Fitting an antibody Fv to a charged helical surface

A lysine on a helix of the target, a DUF4286 domain-containing protein from unclassified Ignavibacteriales, lay between the heavy and light chains of an antibody Fv. Around it, glutamates and other lysines alternated with small nonpolar patches. All structures and changes in binding described here were computed, not measured.

Target sequence: MIYYKVNISLNKNIENKWLDWMNKIHVPEVLNTGYFLGHKILKNIQPENDQDKVEYTIMYECESINKYLEYSVKAAPELQKKHTELFKGTFTANREILEAI

Starting Fv: VH: QVQLQQPGAELVKPGASVKLSCKASGYTSPFALDHWVKQRPGHGLEWIGEIVPVYDIINYNEKIQKKATLTADKSSSTAFMQLSSLTSEDSAVYYCARQDAKYDSTVWGAGTTVTVSS VL: DILLTQSPAILSVSPGERVSFSCRASQSVSRFLHWYQQRTNGSPRLLIKYATTLESGIPSRFSGSGSGTDFTLSINSVESEDIANYYCQQSFGRTSTFGSGTKLEIK

Here is the predicted structure of the unmutated complex.
């Protein structure tokens, strides 16, 4: 099992708008590409956040590294561009690919 | 700006093979996706397959029963498509196209006209 | 495979008219639908990517709409240079497909 981990740091003032859009639009679009089996959205509680920031982790389950790599070339650029267009200047992101042992 | 160069024409005999080239010039990323498309005279566009050389991703149109083999030479920025066991149904124009998200570009070659004739 | 149905096969309009091209997918392709123009003896030319995004260098009279299964390409004021075949293409999943095309004619 491969886990696609997206770590997001947001300005606190956009948190509710971002969560609403993520749950209603973005995550369904990512899942509908067919590359992932499921997801979780996790709010990072420790370590402590900046006063003006909140941190989230989105975990997508992926059946193989090859399916992830295909997603990364064929779908990820457009979906990430849409996120950036809506929230630019209000977030930072980094990504990790993890394998279950 | 990236450009794709394809040979203009190939004349081949039935039963033979041909290897078509698609050479990129200009700026491109290693993550670019190359597509191959067939068009018979008077017909529409038929997708053959795609390749991303850095990840060894190769996908084919399942209806084309291993007619085509896609390869690439990363050092020369050249994609190749080999067509085997040629018949008159393989007479067509074959286009390559490169999609590059880094440069926000999609570019098409001029196509290679393959004529299968005895 | 995802089937793309384009209708009608031929559109015939007068210069300056608005024209719309239809593409219907047999299952959802989300926003992964693209529109191409092909003039006689020319290579395919990308017009609209991801259903609605105008490709750089394409005139603003072209626009795209839709998501999921129903997609539309529009030309808001047809010009004589727009005489061509128009194809939709989906890039959803592992394989791609093209629609059968719609020919645009000018009266």
């Amino acid at each position: 099992m491969i886990y696609y981990k997206v770590n997001i740091s947001l300005n606190k003032n956009i948190e509710n708008k971002w969560l609403d859009w993520m749950n209603k639009i973005h995550v369904p679009e990512v899942l509908n590409t067919g590359y992932f089996l499921g997801h979780k959205i996790l709010k990072n509680i420790q370590p402590e956040n900046d006063q003006d920031k909140v941190e989230y982790t989105i975990m997508y389950e992926c059946e193989s590294i090859n399916k992830y790599l295909e997603y990364s070339v064929k779908a990820a650029p457009e979906l990430q561009k849409k996120h950036t267009e809506l929230f630019k200047g209000t977030f930072t992101a980094n990504r990790e690919i993890l394998e279950a042992i | 700006q990236v450009q794709l160069q394809q040979p203009g024409a190939e004349l081949v005999k039935p039963g033979a093979s041909v290897k078509l080239s698609c050479k990129a010039s200009g700026y491109t990323s290693p993550f670019a996706l190359d597509h191959w498309v067939k068009q018979r005279p008077g017909h529409g566009l038929e997708w053959i397959g795609e390749i991303v050389p850095v990840y060894d991703i190769i996908n084919y149109n399942e209806k084309i029963q291993k007619k085509a083999t896609l390869t690439a030479d990363k050092s020369s920025s050249t994609a190749f498509m080999q067509l085997s066991s040629l018949t008159s149904e393989d007479s067509a124009v074959y286009y390559c196209a490169r999609q590059d998200a880094k440069y926000d570009s999609t570019v098409w070659g001029a196509g290679t006209t393959v004529t299968v004739s005895s | 495979d995802i089937l793309l149905t384009q209708s009608p096969a031929i559109l015939s309009v007068s210069p300056g008219e608005r024209v719309s091209f239809s593409c219907r997918a047999s299952q959802s392709v989300s926003r992964f639908l693209h529109w191409y123009q092909q003039r006689t003896n020319g290579s395919p030319r990308l017009l609209i990517k991801y259903a609605t995004t105008l490709e750089s260098g394409i005139p603003s009279r072209f626009s795209g709409s839709g998501s999921g299964t129903d997609f539309t390409l529009s030309i808001n004021s047809v010009e004589s240079e727009d005489i061509a075949n128009y194809y939709c293409q989906q890039s959803f999943g592992r394989t791609s497909t093209f629609g059968s095309g719609t020919k645009l004619e000018i009266k």

Binder residues carry H: or L: for the heavy or light chain, and target residues have no prefix. Numbering is sequential along each chain. The central lysine, Lys74, formed a salt bridge with H:Glu50 and hydrogen bonds with the backbone of CDR-L3. Each round mutated the template, the best design up to that point, and was compared with it.

Round 1 made L:Tyr50Arg in CDR-L2, where the tyrosine had rested against Glu78. With this variant, the binder was predicted to bind much more loosely, and no reliable complex emerged. Arginine might have paired with Glu78, but nearby target lysines may have made a positive charge unwelcome.

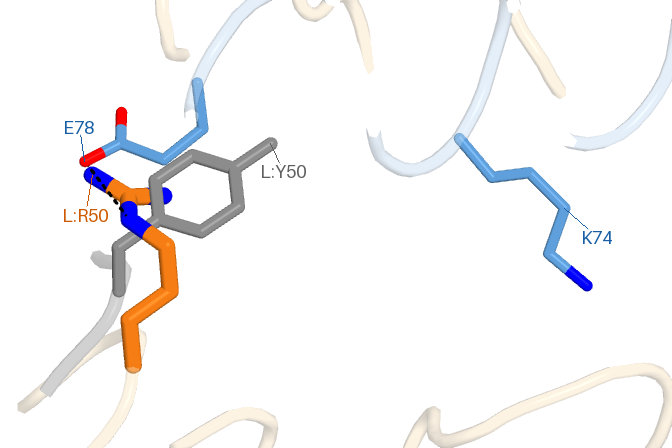
L:Tyr50Arg beside Lys74 and Glu78, with the old side chain gray, the new one orange and target residues blue. Only one of the repeated predictions is pictured each time, with dashes for its possible hydrogen bonds; a bond that most other predictions lack is treated as absent in the text.

Round 2 tried L:Tyr50Asn at the same contact with Glu78. The mutation left predicted binding about where it was. Asparagine still lay against Glu78 and added a hydrogen bond, perhaps making up for the lost ring surface. The template kept its tyrosine.

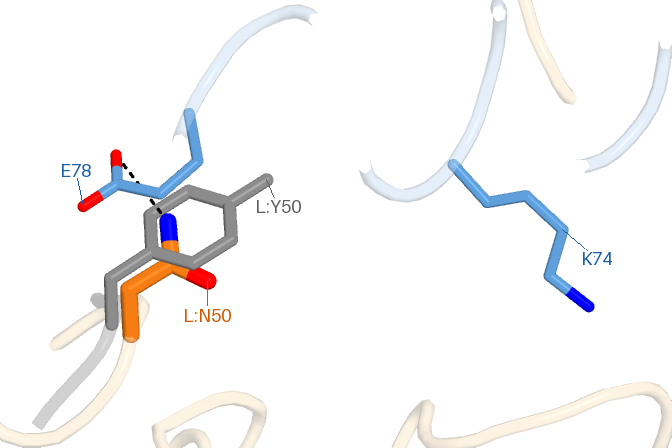
L:Tyr50Asn with Lys74 and Glu78.

Round 3 combined L:Tyr50Lys with L:Arg31Trp. The tyrosine had touched Glu78, while the CDR-L1 arginine had formed salt bridges with Glu29 and Glu78 and lain against the like-charged Lys82. Carrying both, the binder was impaired in predicted binding. The new lysine paired with Glu78 and the tryptophan met Glu78 and Leu79, but the arginine's bridges and the L:Gly93 hydrogen bond to Lys74 were gone. These losses probably outweighed the gains.

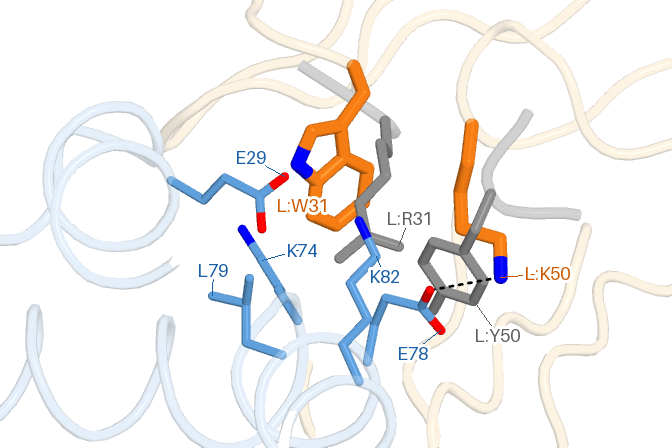
L:Arg31Trp and L:Tyr50Lys with Glu29, Lys74, Glu78, Leu79 and Lys82.

Round 4 paired H:Ile57Thr with H:Ile58Val in CDR-H2. The first isoleucine had covered Leu69 and Glu70, and the second had no lasting target contact. This form was expected to grip far less tightly and could not be placed with confidence. Reduced packing or an altered loop could have been responsible, and neither mutation could be singled out.

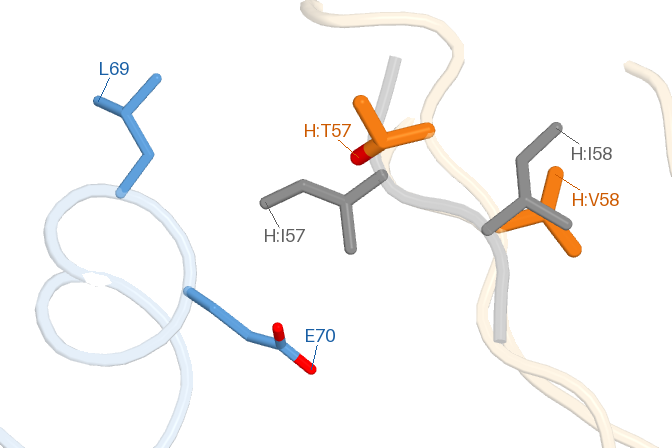
H:Ile57Thr and H:Ile58Val laid onto the template's pose, with Leu69 and Glu70.

Round 5 introduced L:Gly93Ser in CDR-L3, where the glycine backbone had hydrogen-bonded to Tyr35 and Lys74. The prediction was a large loss, with no dependable binding position. Glycine fits tight spaces and allows backbone angles that other residues resist, so even serine may have disturbed this close approach.

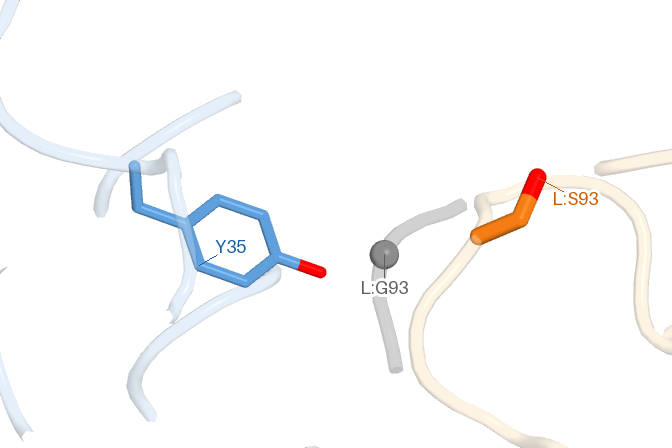
L:Gly93Ser with Tyr35.

Round 6 made H:Asp104Met in CDR-H3, replacing an aspartate that only grazed Lys81. With this variant, the binder was predicted to bind more tightly, and it became the template. Methionine settled on Pro77, while H:Ala101 left that proline and L:Arg31 lost its packing against Glu78. A flexible nonpolar side chain probably suited the proline ring better than a carboxylate, which is costly to remove from water.

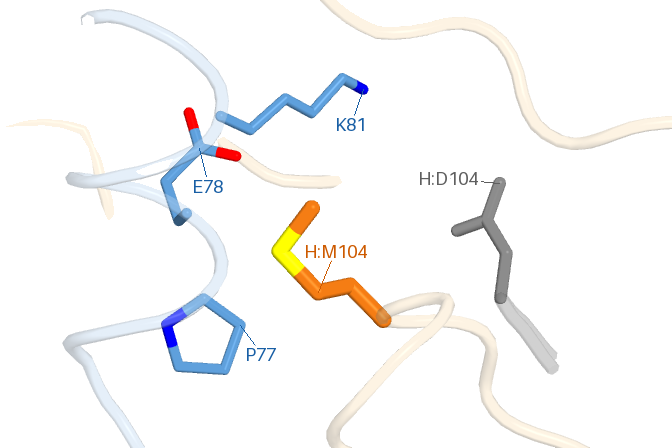
H:Asp104Met with Pro77, Glu78 and Lys81, the earlier binder laid onto the new pose.

Round 7 joined H:Leu33His to L:Phe92Gln. The CDR-H1 leucine had leaned on Val73 and Lys74, and the CDR-L3 phenylalanine on Asn32 and Thr33. Placed in the template, the pair shifted predicted binding very unfavorably, leaving no trustworthy complex. Both mutations put polar groups where nonpolar ones had packed, and either could have done the damage.

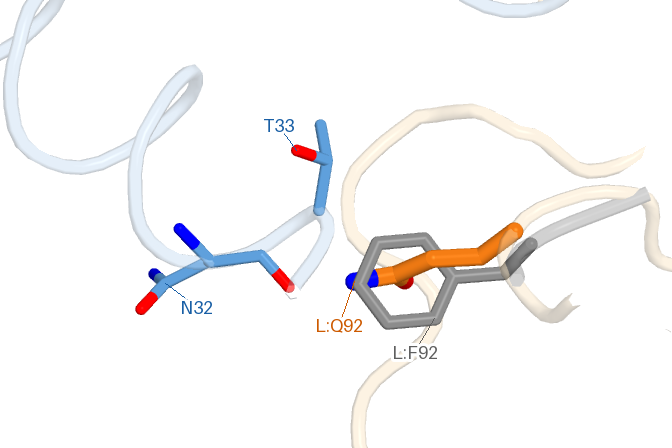
L:Phe92Gln laid onto the template's pose, with Asn32 and Thr33.

Round 8 tested L:Phe92Asn alone, again removing the ring from Asn32 and Thr33. The binder was severely impaired in predicted binding, and its position was uncertain. Although those target residues are polar, they apparently served as a packing surface that a small amide could not cover.

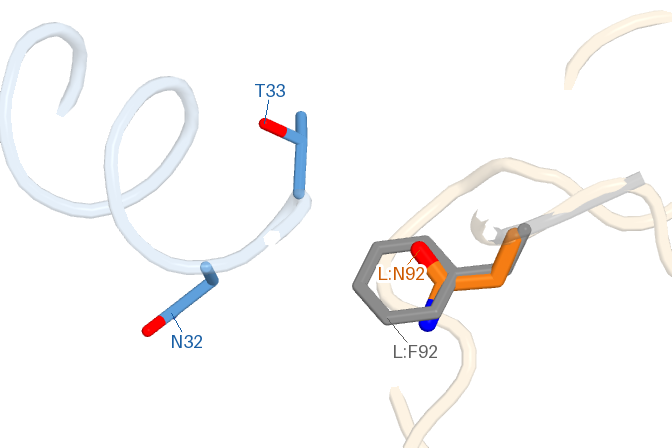
L:Phe92Asn laid onto the template's pose, with Asn32 and Thr33.

Round 9 combined H:Ala101Gly with L:Arg94Ile. The alanine had by then been touching Val73, and the arginine had formed a salt bridge with Glu70. This form was modelled as gripping much less tightly. Glycine scarcely reached Val73 or Pro77, and H:Leu33 also left Val73. Isoleucine met Tyr35 and hydrogen-bonded to Lys74 through its backbone, but could not pair with Glu70. Thinner packing and the missing charge may both have contributed.

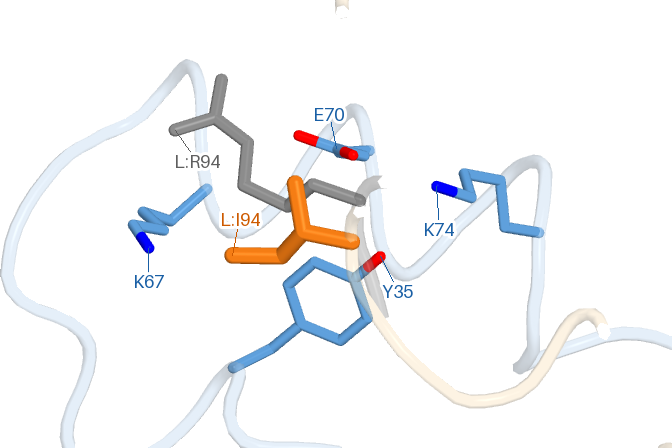
L:Arg94Ile with Tyr35, Lys67, Glu70 and Lys74.

Round 10 made H:Leu33Val and H:Tyr55Ala. The leucine had contacted Val73 and Lys74, and the CDR-H2 tyrosine had lain over Leu69 and Val73. The computed result was a gain, and both mutations were carried forward. Valine only brushed Val73 and Lys74, alanine sat against Leu69 and Glu70, and H:Glu50 gained packing on Lys74. Smaller side chains may have let the heavy chain seat better on the helix, though their separate effects were unknown.

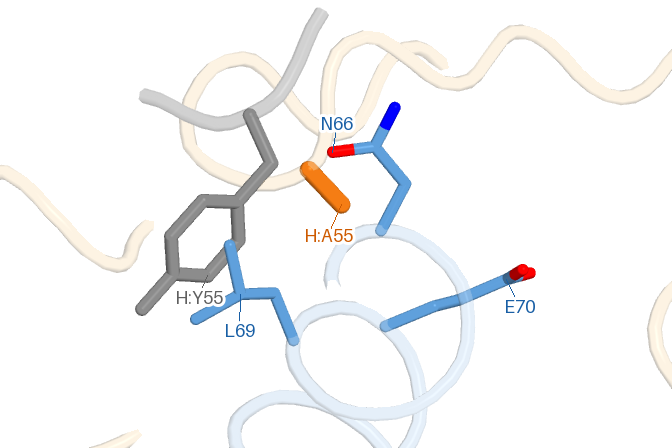
H:Tyr55Ala with Asn66, Leu69 and Glu70, the earlier binder laid onto the new pose.

Round 11 brought back H:Ile57Thr, now with H:Gln99Phe in CDR-H3. The isoleucine had rested on Glu70, and the glutamine had barely reached Lys74. With this variant, the binder was predicted to bind more tightly, and it became the template. Threonine touched Asn66 and hydrogen-bonded to Glu70, while phenylalanine only skimmed Val73. Elsewhere, H:Val52 gained contact with Val73 and L:Ser30 with Glu29 and Lys82, although H:Met104 left Lys81 and L:Arg31 lost its bridge to Glu29. A hydroxyl plausibly suited Glu70, but the gain belonged to the pair. The contrast with round 4 suggested that threonine's effect depended on the accompanying residues.

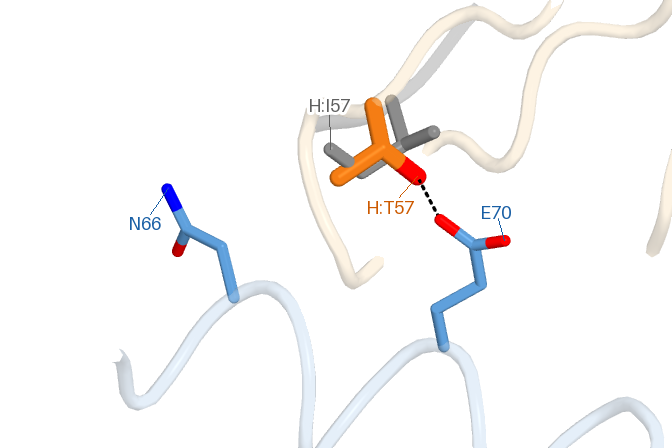
H:Ile57Thr with Asn66 and Glu70.

Round 12 made H:Asp34Phe at a CDR-H1 position with no persistent target contact. The mutation left predicted binding essentially unchanged and was not kept. Phenylalanine did not engage the target either, which probably explained why so different a side chain mattered so little.

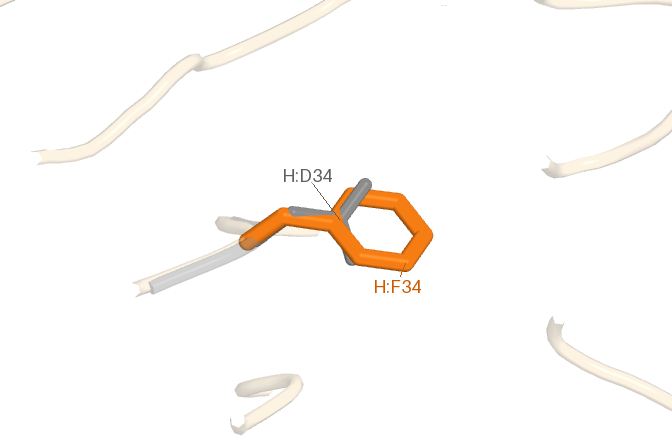
H:Asp34Phe, with no target residue close enough to be drawn.

Round 13 paired H:Ala55Trp with L:Arg31Pro. The alanine had sat against Leu69 and Glu70, while the arginine now bridged to Glu78 and Glu85 and lay along Lys82. Carrying both, the binder was greatly impaired in predicted binding. It docked differently, with tryptophan on Thr33, Ala75, Glu78 and Leu79 and proline on Leu69. Added bulk on one side and lost salt bridges on the other may have undone the original arrangement.

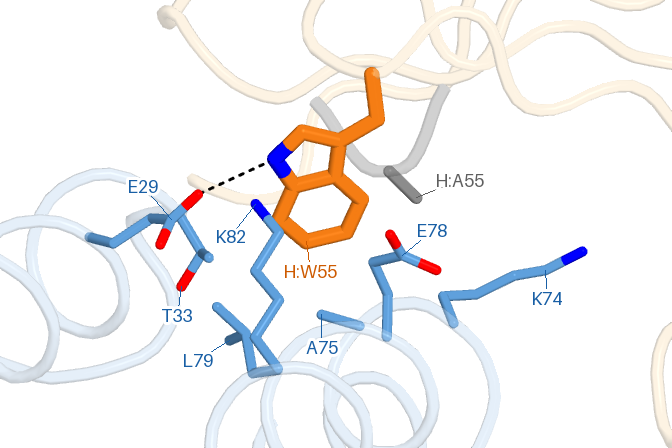
H:Ala55Trp with Glu29, Thr33, Lys74, Ala75, Glu78, Leu79 and Lys82, the template laid onto the new pose.

Round 14 combined H:Val52Thr with L:Gly93Ser. The CDR-H2 valine had packed against Glu70 and Val73, and the glycine backbone had bonded to Lys74. This form was expected to grip less tightly. The Fv took another orientation, with threonine against Lys24 and serine making no steady contact. The serine was already suspect from round 5, so the threonine's share remained unclear.

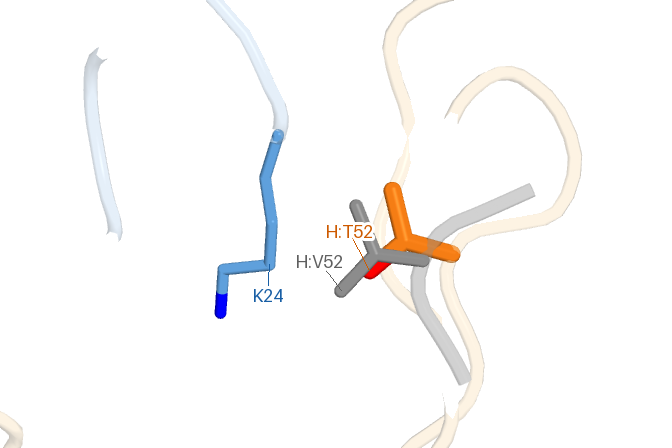
H:Val52Thr with Lys24, the template laid onto the new pose.

Round 15 put L:Gly93Ser together with L:Arg31Leu, altering the backbone partner of Lys74 and the salt-bridge partner of Glu78 and Glu85. The prediction was a large loss. Leucine hardly touched Glu78 and Lys82, and serine hardly touched Thr33 and Lys74. H:Val52 also left Glu70, and L:Ser30 lost its hydrogen bond to Lys82. The light chain had apparently given up polar anchors with little packing in return.

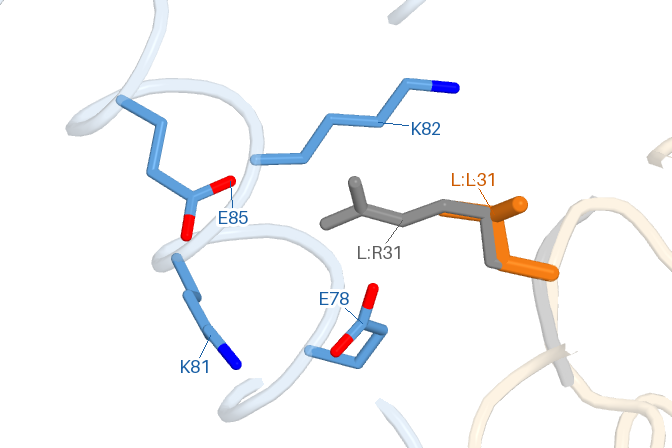
L:Arg31Leu with Glu78, Lys81, Lys82 and Glu85.

Round 16 made H:Phe31Gly and H:Glu50Arg. The CDR-H1 phenylalanine had covered Val73, and the glutamate had paired with Lys74 despite lying near Glu70. With this variant, the binder was predicted to bind far more loosely, and no credible complex formed. Arginine could have complemented Glu70, but would have faced Lys74 with a like charge. Losing the ring from Val73 may also have hurt.

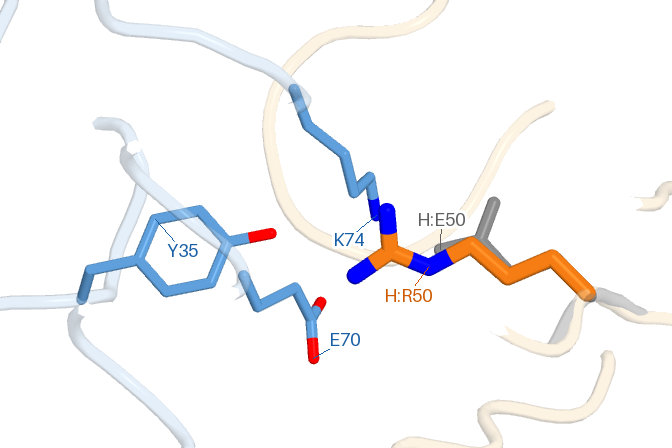
H:Glu50Arg laid onto the template's pose, with Tyr35, Glu70 and Lys74.

Round 17 joined H:Asn59Tyr to L:Ser30Asp. The CDR-H2 asparagine had hydrogen-bonded to Glu70, and the CDR-L1 serine to Glu29 and Lys82. The pair shifted predicted binding sharply for the worse. The Fv moved, neither new residue held a contact, and H:Glu50 and H:Thr57 lost their packing on Lys74 and Asn66. Tyrosine may have been too large, and aspartate may have been repelled by Glu29.

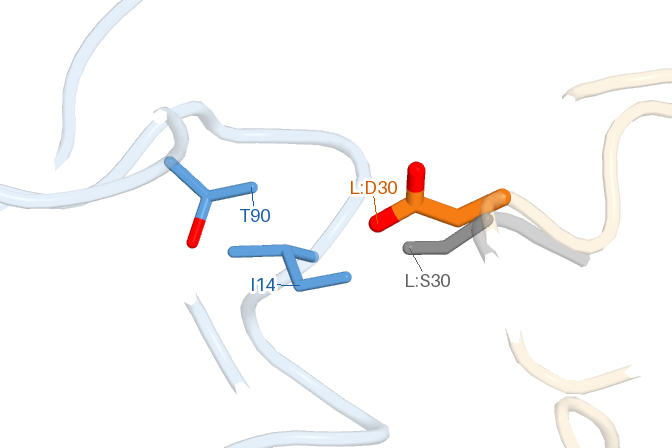
L:Ser30Asp with Ile14 and Thr90, the template laid onto the new pose.

Round 18 made H:Ala55Tyr and H:Met104Asp, restoring the starting residues. The alanine had touched Leu69 and Glu70, and the methionine Pro77 and Glu78. Carrying both, the binder was strongly impaired in predicted binding. Tyrosine contacted only Leu69, and aspartate had no stable partner. H:Val33 lost Lys74, and H:Val52 lost Glu70 and Val73, as though the heavy chain sat less snugly. This agreed with rounds 6 and 10 without separating the two effects.

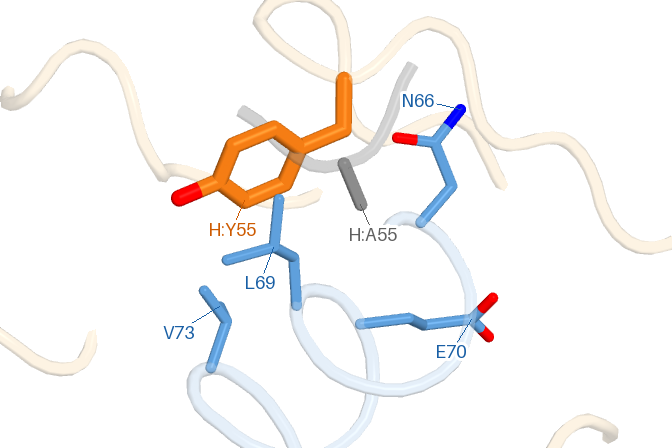
H:Ala55Tyr with Asn66, Leu69, Glu70 and Val73.

The best design overall was the template from round 11, carrying H:Leu33Val, H:Tyr55Ala, H:Ile57Thr, H:Gln99Phe and H:Asp104Met on an unchanged light chain. It was predicted to bind far better than the starting Fv, through a confidently modelled interface.

Final Fv: VH: QVQLQQPGAELVKPGASVKLSCKASGYTSPFAVDHWVKQRPGHGLEWIGEIVPVADTINYNEKIQKKATLTADKSSSTAFMQLSSLTSEDSAVYYCARFDAKYMSTVWGAGTTVTVSS VL: DILLTQSPAILSVSPGERVSFSCRASQSVSRFLHWYQQRTNGSPRLLIKYATTLESGIPSRFSGSGSGTDFTLSINSVESEDIANYYCQQSFGRTSTFGSGTKLEIK

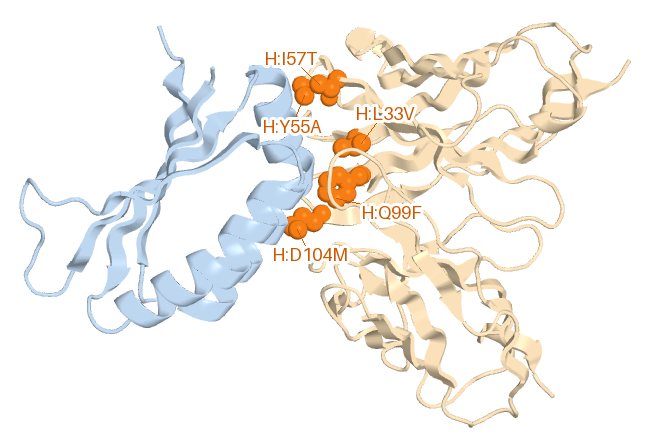
The whole final complex, with the target pale blue, the binder pale orange and side chains that differ from the start as orange spheres.

For this target, the predictions favored holding Lys74 between an acidic H:Glu50 and the backbone of L:Gly93 and L:Arg94. Glu70 was suited by modest hydrogen-bond donors, H:Thr57 and H:Asn59. Val73 took nonpolar cover from H:Phe31, H:Val52 and H:Ala101, and Pro77 from H:Met104, with small residues at H:33 and H:55 alongside. On the light chain, the favored arrangement had aromatic L:Phe92 over Asn32 and Thr33, positive L:Arg31 toward Glu78 and Glu85, and neutral L:Ser30 between Glu29 and Lys82. Single mutations gave the clearest evidence, supporting methionine over aspartate at H:104 and warning against serine at L:93, a small amide at L:92 and arginine at L:50, where neutral tyrosine or asparagine served. Less certainly, because they came in pairs, the predictions argued against bulk at H:55 or H:59, charge reversal at H:50, an acid at L:30 and removing the arginines at L:31 and L:94.